Client: The target is the PRC barrel domain of ribosome maturation factor RimM from Salinispora arenicola: PEEFHDHQLVGLAVVTSAGERLGEIVRIDHAPAADLLVLRRPGDRDVLIPFVRAIVPEVDLAGGRVVVDPPGGL

The starting antibody Fv is: VH: EVTLKESGPALVKPTQTLTLTCTFSGFSLSTFLVGVGWIRQPPGKALEWLANINYSDSKFYNPSLKNRLTISKDTSKNQVVLTMTNMDPVDTATYYCARSKGTDDIVWGQGTMVTVSS VL: DIQMTQSPSSLSASVGDRVTITCLASEDNTLLVAWYQQKPGKAPKLLIYAFGHLQSGVPSRFSGSGSGTDYTLTISSLQPEDFATYYCQQASLTTLTFGGGTKVEIK

Predicted structure:
């Protein structure tokens, strides 16, 4: 069965539940409570997204994207 | 079924090094997003996080204690080990290990009481 | 070091009362917040994860809210089984920090 390795997640587009593309994942960082997806945005700072179901409800490897739903937005 | 059990000495003298072992079953520390942490609680007092280690061998320590703590794992034995140097009576507490998988799947051990006194 | 200042340290309330417990982070670096319930002689039990998400099996009278440095746990209608000590836990990039705890007693 397939598991999520860093190379499978790096390069995926990050979209909101409404379909807005925010940027792409450039790496995975580790933190004590969760792994973090590092989102690179065009012309803006990188954003750390906790890789937890409450904030990242969907990973669509076939579609090349992850869906994010962070509390309060980015 | 996931279970964790803490083991180690019940009594430690001041200045000695404490070694605690978390022996677990029902999961592997190789599994994606899995981590094991140590938390302590002095009698009648608040929970205090000590250290975590995860599936990728990333290690995290409470910064106020980091010079005293070392965490390691032995995946083949299903064990996580915490070493804490220079014990003091204020370190008297119940020590827990806990497994996390994501943030919504947490299982705690029963805890082990460690008393530090002459 | 981040600190989580939890208040009040204790409270007494009647069954049916609305109870609010607050945690203030000393820095604005929070990635996740969780809330735990602990009964005497037992390990803590996760109630709320990722700010306001209820753990499976936790009654809907529990809720979590907040942002930035201010976070709250609310029990909308206190029940006899809710007497316990409650802890917030803040996760940052490198640390986990528990609040000092709130002991809830039922009148």
């Amino acid at each position: 069965p397939e598991e999520f390795h860093d190379h499978q997640l790096v390069g995926l587009a990050v979209v909101t539940s409404a379909g807005e593309r925010l940027g792409e994942i450039v790496r995975i960082d580790h933190a004590p409570a969760a792994d973090l997806l590092v989102l690179r945005r065009p012309g803006d700072r990188d954003v750390l997204i906790p890789f937890v179901r409450a904030i990242v409800p969907e990973v669509d490897l076939a579609g090349g994207r992850v869906v994010v739903d962070p509390p309060g937005g980015l | 079924e996931v279970t964790l059990k803490e083991s180690g000495p019940a009594l430690v003298k001041p200045t000695q090094t404490l070694t605690l072992t978390c022996t677990f079953s029902g999961f592997s520390l190789s599994t994606f997003l899995v981590g094991v942490g140590w938390i302590r609680q002095p009698p009648g007092k608040a929970l205090e996080w000590l250290a975590n280690i995860n599936y990728s061998d990333s290690k995290f320590y409470n910064p106020s204690l980091k010079n005293r703590l070392t965490i390691s794992k032995d995946t083949s034995k299903n064990q996580v080990v915490l070493t804490m140097t220079n014990m003091d009576p204020v370190d008297t507490a119940t020590y827990y290990c806990a497994r996390s998988k994501g943030t919504d799947d947490i299982v705690w051990g029963q805890g082990t009481m460690v008393t530090v006194s002459s | 070091d981040i600190q989580m200042t939890q208040s009040p340290s204790s409270l007494s309330a009647s069954v049916g009362d609305r109870v609010t417990i607050t945690c203030l982070a000393s820095e604005d670096n929070t990635l996740l917040v969780a809330w735990y319930q602990q009964k005497p002689g037992k390990a803590p039990k996760l109630l709320i994860y990722a700010f306001g998400h209820l753990q499976s099996g936790v009654p809907s009278r529990f809720s979590g809210s907040g942002s930035g440095t201010d976070y709250t746990l609310t029990i909308s209608s206190l029940q006899p089984e809710d007497f316990a000590t409650y802890y917030c836990q803040q996760a940052s990039l490198t640390t986990l920090t528990f609040g000092g705890g709130t002991k809830v007693e039922i009148k």

Consultant: Every structure and binding outcome here is computed, and none is measured.

Client: Numbering each chain sequentially, should heavy-chain F60Y + light-chain L31I be considered a gain-of-binding variant?

Consultant: No, it is predicted to lose a great deal of binding. In the starting design, heavy-chain F60 in CDR-H2 rests against target H30, A31 and P32, while light-chain L31 in CDR-L1 meets target L36. The variant cannot be placed reliably, so neither mutation can be singled out. The starting design remains the incumbent.

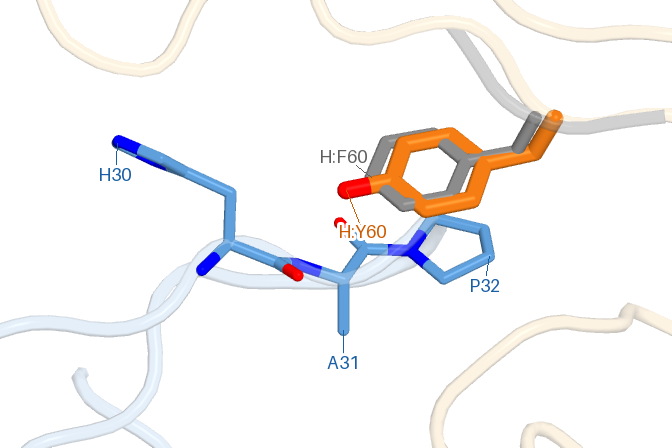
Heavy-chain F60Y with target H30, A31 and P32, showing the old side chain in gray, the new in orange and target residues in blue. Throughout, dashed lines are the polar contacts of just the one model drawn; the text follows the consensus of the predictions, so the two can differ.

Client: What does heavy-chain S58N + light-chain T94D do to affinity?

Consultant: Nothing meaningful; predicted affinity holds steady. Heavy-chain N58 in CDR-H2 keeps serine's contact with target H30 and adds a hydrogen bond, but heavy-chain S56 loses its hold on that histidine, suggesting an even trade. Light-chain position 94 in CDR-L3 only grazes target P32 either way. Neither mutation is kept.

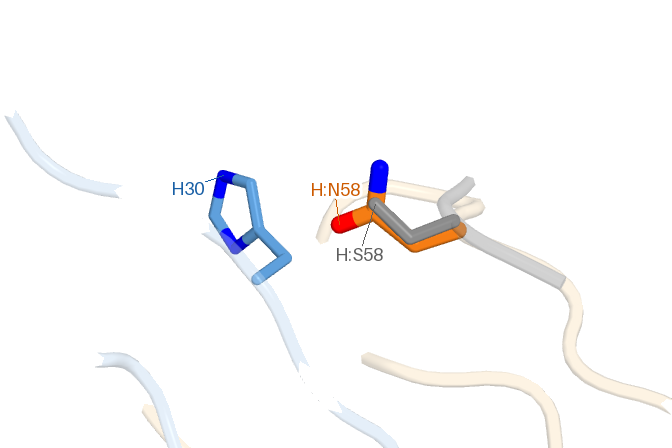
Heavy-chain S58N with target H30.

Client: Does heavy-chain G35R tend to improve or spoil binding?

Consultant: It tends to improve it in the predictions. This CDR-H1 glycine has no consistent target contact, whereas arginine lies against target A33 and hydrogen-bonds to the backbone of P32 and A33. Light-chain L32 also picks up target V52. A long side chain plausibly bridges a gap to the target loop. This becomes the incumbent.

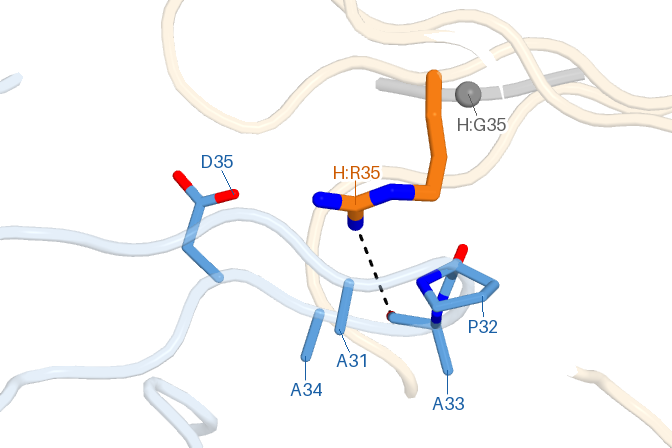
Heavy-chain G35R with target A31 through D35.

Client: Does heavy-chain F60Y + light-chain L32A reduce affinity?

Consultant: Yes, it sharply reduces predicted affinity, and the incumbent stays. Tyrosine adds a hydroxyl to the ring facing target H30, A31 and P32, while alanine trims the CDR-L1 leucine that reaches target P50 and V52. No trustworthy bound arrangement emerges. Both F60Y variants fare badly, casting suspicion on the hydroxyl, but neither isolates it.

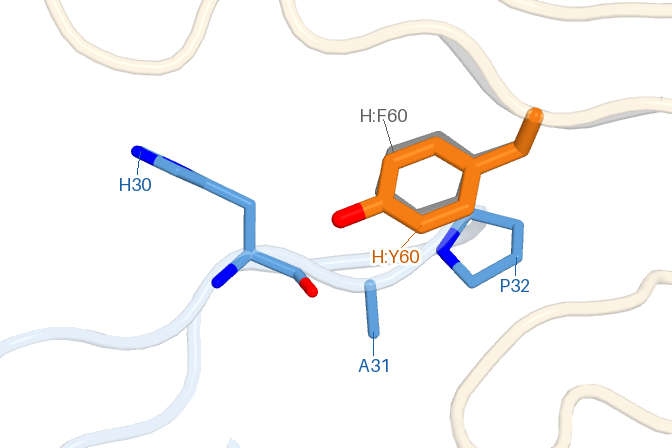
Heavy-chain F60Y with target H30, A31 and P32, the variant overlaid on the earlier design's pose.

Client: If light-chain F51Y + S92K were built, would it beat the incumbent?

Consultant: Probably not; it is predicted to fall short, so it is dropped. Either ring at light-chain position 51 in CDR-L2 meets target P71, and position 92 in CDR-L3 still only skims target A31 and P32. Elsewhere, light-chain L32 loses target V52 and light-chain L93 loses target L48. Those nonpolar losses may explain the decline, though which mutation causes them is unclear.

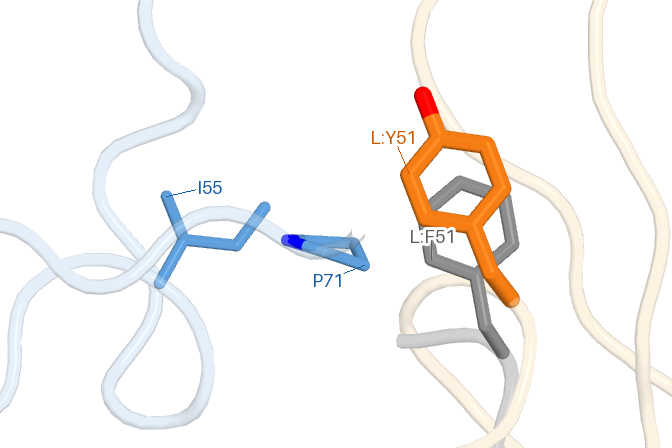
Light-chain F51Y with target I55 and P71.

Client: Should heavy-chain R35M count as a gain of binding?

Consultant: No, the predicted effect is neutral. Methionine gives up arginine's backbone hydrogen bonds and its contact with target A33, settling against P32, while heavy-chain F32 gains target E3. This suggests that filling the space matters more than those particular bonds. Arginine stays.

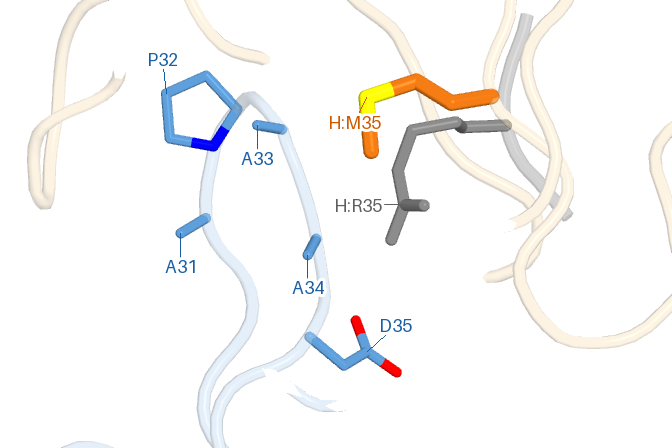
Heavy-chain R35M with target A31 through D35.

Client: What does heavy-chain F60M do to affinity?

Consultant: It lowers the modelled affinity. The pose shifts, and methionine meets target G73 instead of H30, A31 and P32. Heavy-chain D104 loses its salt bridge to target R53, heavy-chain R35 no longer rests on target A33, and light-chain L32 leaves target V52. The flat, rigid ring may seat the loop as a flexible chain cannot. Phenylalanine stays.

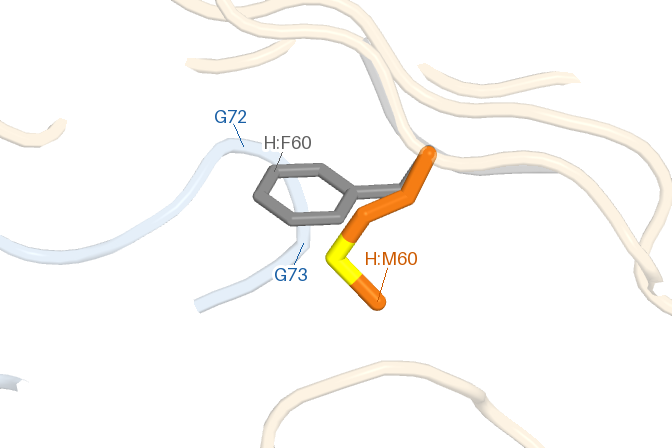
Heavy-chain F60M with target G72 and G73, the old binder overlaid on the new pose.

Client: Does light-chain L93I reduce affinity?

Consultant: No, it leaves predicted affinity as is. Leucine and isoleucine at this CDR-L3 position both contact target L48, so the spot seems tolerant of different branching. The incumbent is unchanged.

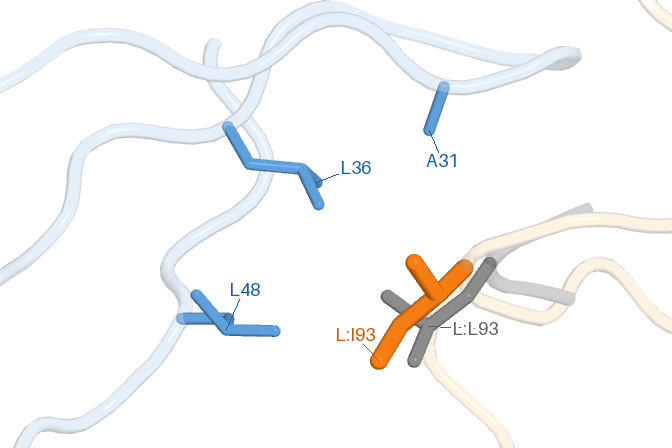
Light-chain L93I with target A31, L36 and L48.

Client: Would light-chain L93R beat the incumbent?

Consultant: Most likely, yes, according to the predictions. Arginine preserves leucine's contact with target L48, presumably through its hydrocarbon stem. Heavy-chain R35 exchanges its backbone hydrogen bond to target A33 for bonds to A31 and A34, and heavy-chain F32 gains target E3. Meanwhile, heavy-chain L33 loses target F51 and light-chain L32 loses target V52. The benefit may come from this rearrangement or from adding positive charge against an acidic target. L93R joins the incumbent.

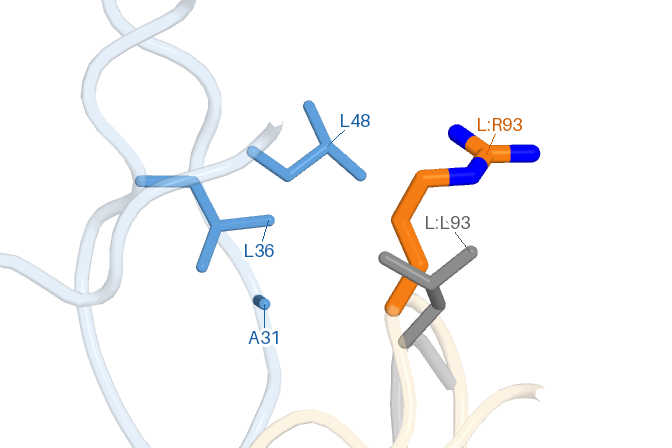
Light-chain L93R with target A31, L36 and L48.

Client: Is light-chain T94Y a gain-of-binding variant?

Consultant: No, computed binding is about the same. Tyrosine, like threonine, merely brushes target P32, so the larger ring apparently finds little to hold. Light-chain R93 gains a hydrogen bond to the backbone of target H30 without evident benefit. Threonine stays.

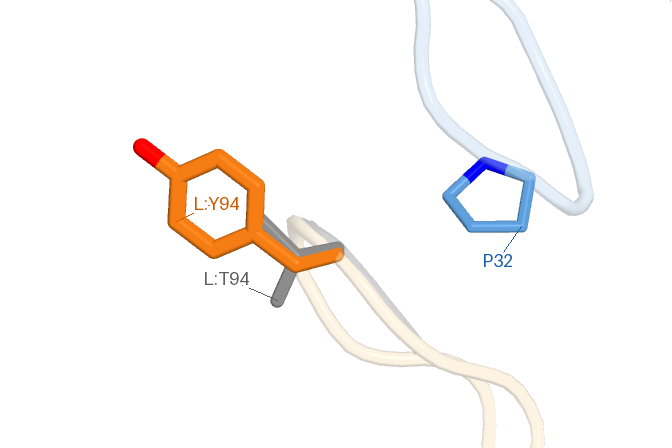
Light-chain T94Y with target P32.

Client: What does heavy-chain Y55N + light-chain F51V do to affinity?

Consultant: It lowers predicted affinity, and neither mutation is kept. Heavy-chain Y55 in CDR-H2 lies against target H30 and D35 and hydrogen-bonds to D35; asparagine makes no lasting contact. Heavy-chain L33 also loses target D35, and heavy-chain S56 and S58 lose target H30. Light-chain V51 still reaches target P71. That points toward the missing tyrosine, though the pairing prevents a firm assignment.

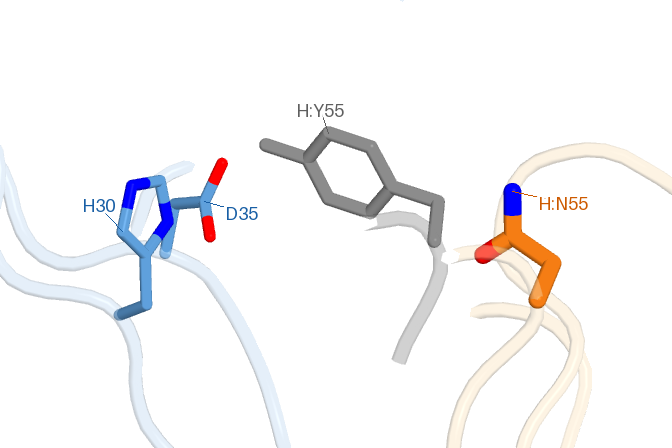
Heavy-chain Y55N with target H30 and D35.

Client: Does light-chain L32V tend to improve or spoil binding?

Consultant: It is predicted to spoil it badly. Valine retains leucine's contact with target P50, and the only loss is between heavy-chain F32 and target E3. The contacts do not explain so large a drop, although the shorter, beta-branched side chain may fit less snugly. Leucine stays.

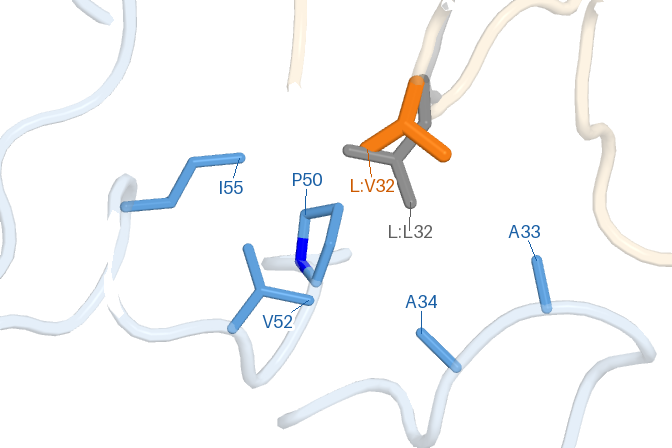
Light-chain L32V with target A33, A34, P50, V52 and I55.

Client: Does heavy-chain G102D + light-chain L96I reduce affinity?

Consultant: No, it raises predicted affinity. Where the CDR-H3 glycine has no stable contact, aspartate meets target V52 and hydrogen-bonds to the backbone of R53, a suitable role for a carboxylate. Light-chain I96 in CDR-L3 keeps leucine's contacts with target P32 and A33, while heavy-chain R35 loses its bond to target A34. The aspartate looks the likelier contributor, but it is not tested alone. Both mutations enter the incumbent.

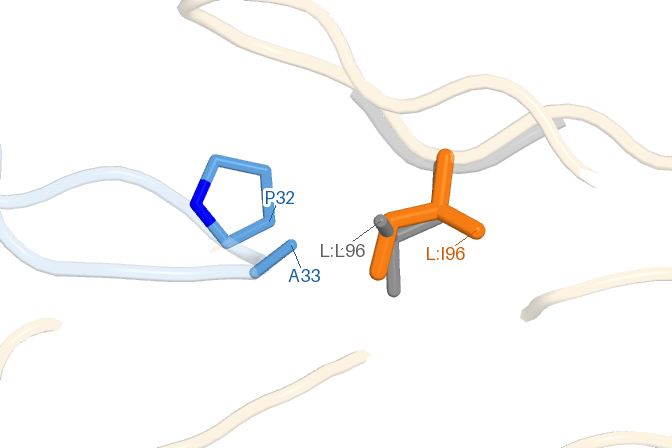
Light-chain L96I with target P32 and A33.

Client: Assuming heavy-chain S56Q were built, would it beat the incumbent?

Consultant: Probably not; they are predicted to be even. Glutamine keeps this CDR-H2 serine's hydrogen bond to target H30 and also leans against it, while heavy-chain S58 switches from resting on that histidine to bonding with it. Heavy-chain R35 regains its bond to target A34. The contacts around the histidine seem merely redistributed, and serine stays.

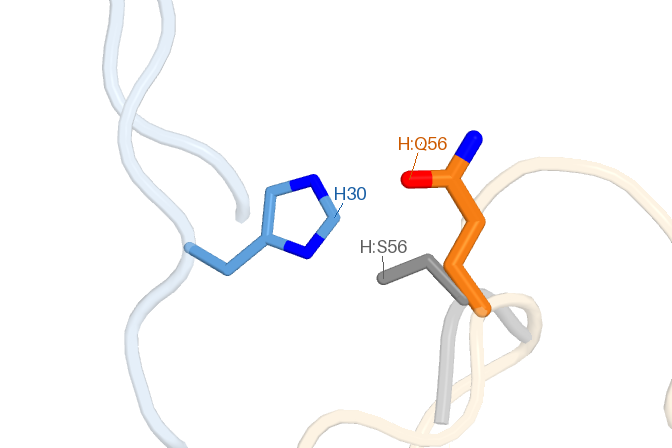
Heavy-chain S56Q with target H30.

Client: Should light-chain H53W be considered a gain of binding?

Consultant: No, it is neutral in the predictions. Both rings at this CDR-L2 position touch target A54, whose small side chain may offer tryptophan little extra surface. Heavy-chain L33 recovers target F51, but the incumbent stands.

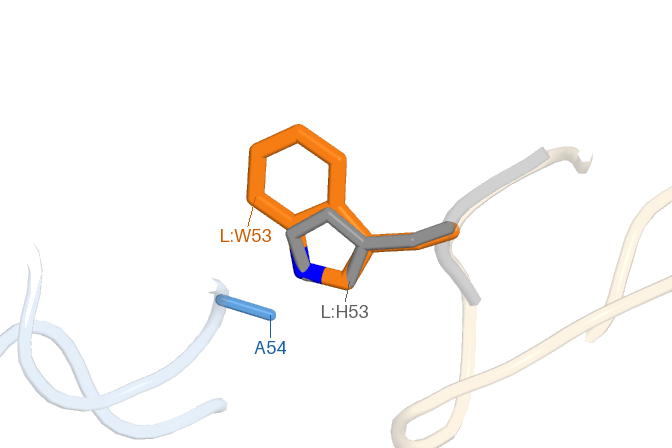
Light-chain H53W with target A54.

Client: Which design is best overall?

Consultant: The one carrying heavy-chain G35R + G102D and light-chain L93R + L96I. It is predicted to bind far better than the start, and its interface is modelled with confidence.

Its sequence is: VH: EVTLKESGPALVKPTQTLTLTCTFSGFSLSTFLVRVGWIRQPPGKALEWLANINYSDSKFYNPSLKNRLTISKDTSKNQVVLTMTNMDPVDTATYYCARSKDTDDIVWGQGTMVTVSS VL: DIQMTQSPSSLSASVGDRVTITCLASEDNTLLVAWYQQKPGKAPKLLIYAFGHLQSGVPSRFSGSGSGTDYTLTISSLQPEDFATYYCQQASRTTITFGGGTKVEIK

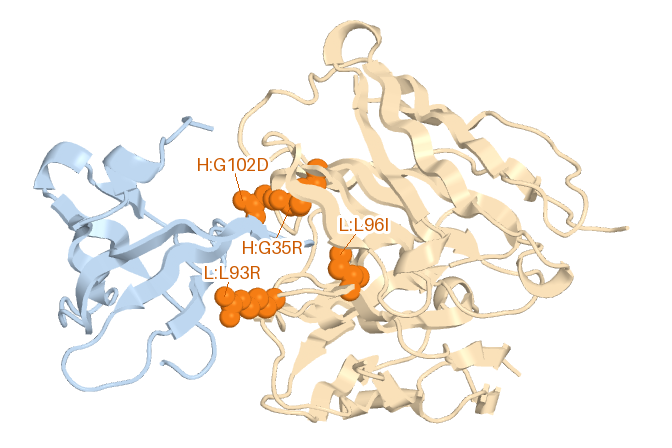
The whole final complex, with the target pale blue, the binder pale orange and side chains that differ from the start as orange spheres.

Client: What does this target want from a binder?

Consultant: The predictions favor a close fit around the target stretch from H30 to D35. That means phenylalanine at heavy-chain 60, probably tyrosine at heavy-chain 55, and a long side chain at heavy-chain 35, where arginine and methionine do similarly well. Polar heavy-chain N52, N54 and S56 supply hydrogen bonds, and nonpolar light-chain I96 covers target P32 and A33.

Along target L48 to R53, they favor leucine at light-chain 32 and arginine at light-chain 93. In the final model, that arginine also forms a salt bridge with target D29, despite the like charge of target R27 nearby. Heavy-chain D102 reaches the target backbone, though its support comes only in combination with light-chain I96.

They argue against methionine at heavy-chain 60 and valine at light-chain 32, and against the pairs containing heavy-chain F60Y, heavy-chain Y55N or light-chain F51Y, so conservative-looking swaps deserve caution. Larger residues at heavy-chain 56 and 58 or light-chain 53 and 94 bring no clear benefit. The predicted gains come from variants that keep the aromatic contacts while extending side chains toward target backbone or complementary charge.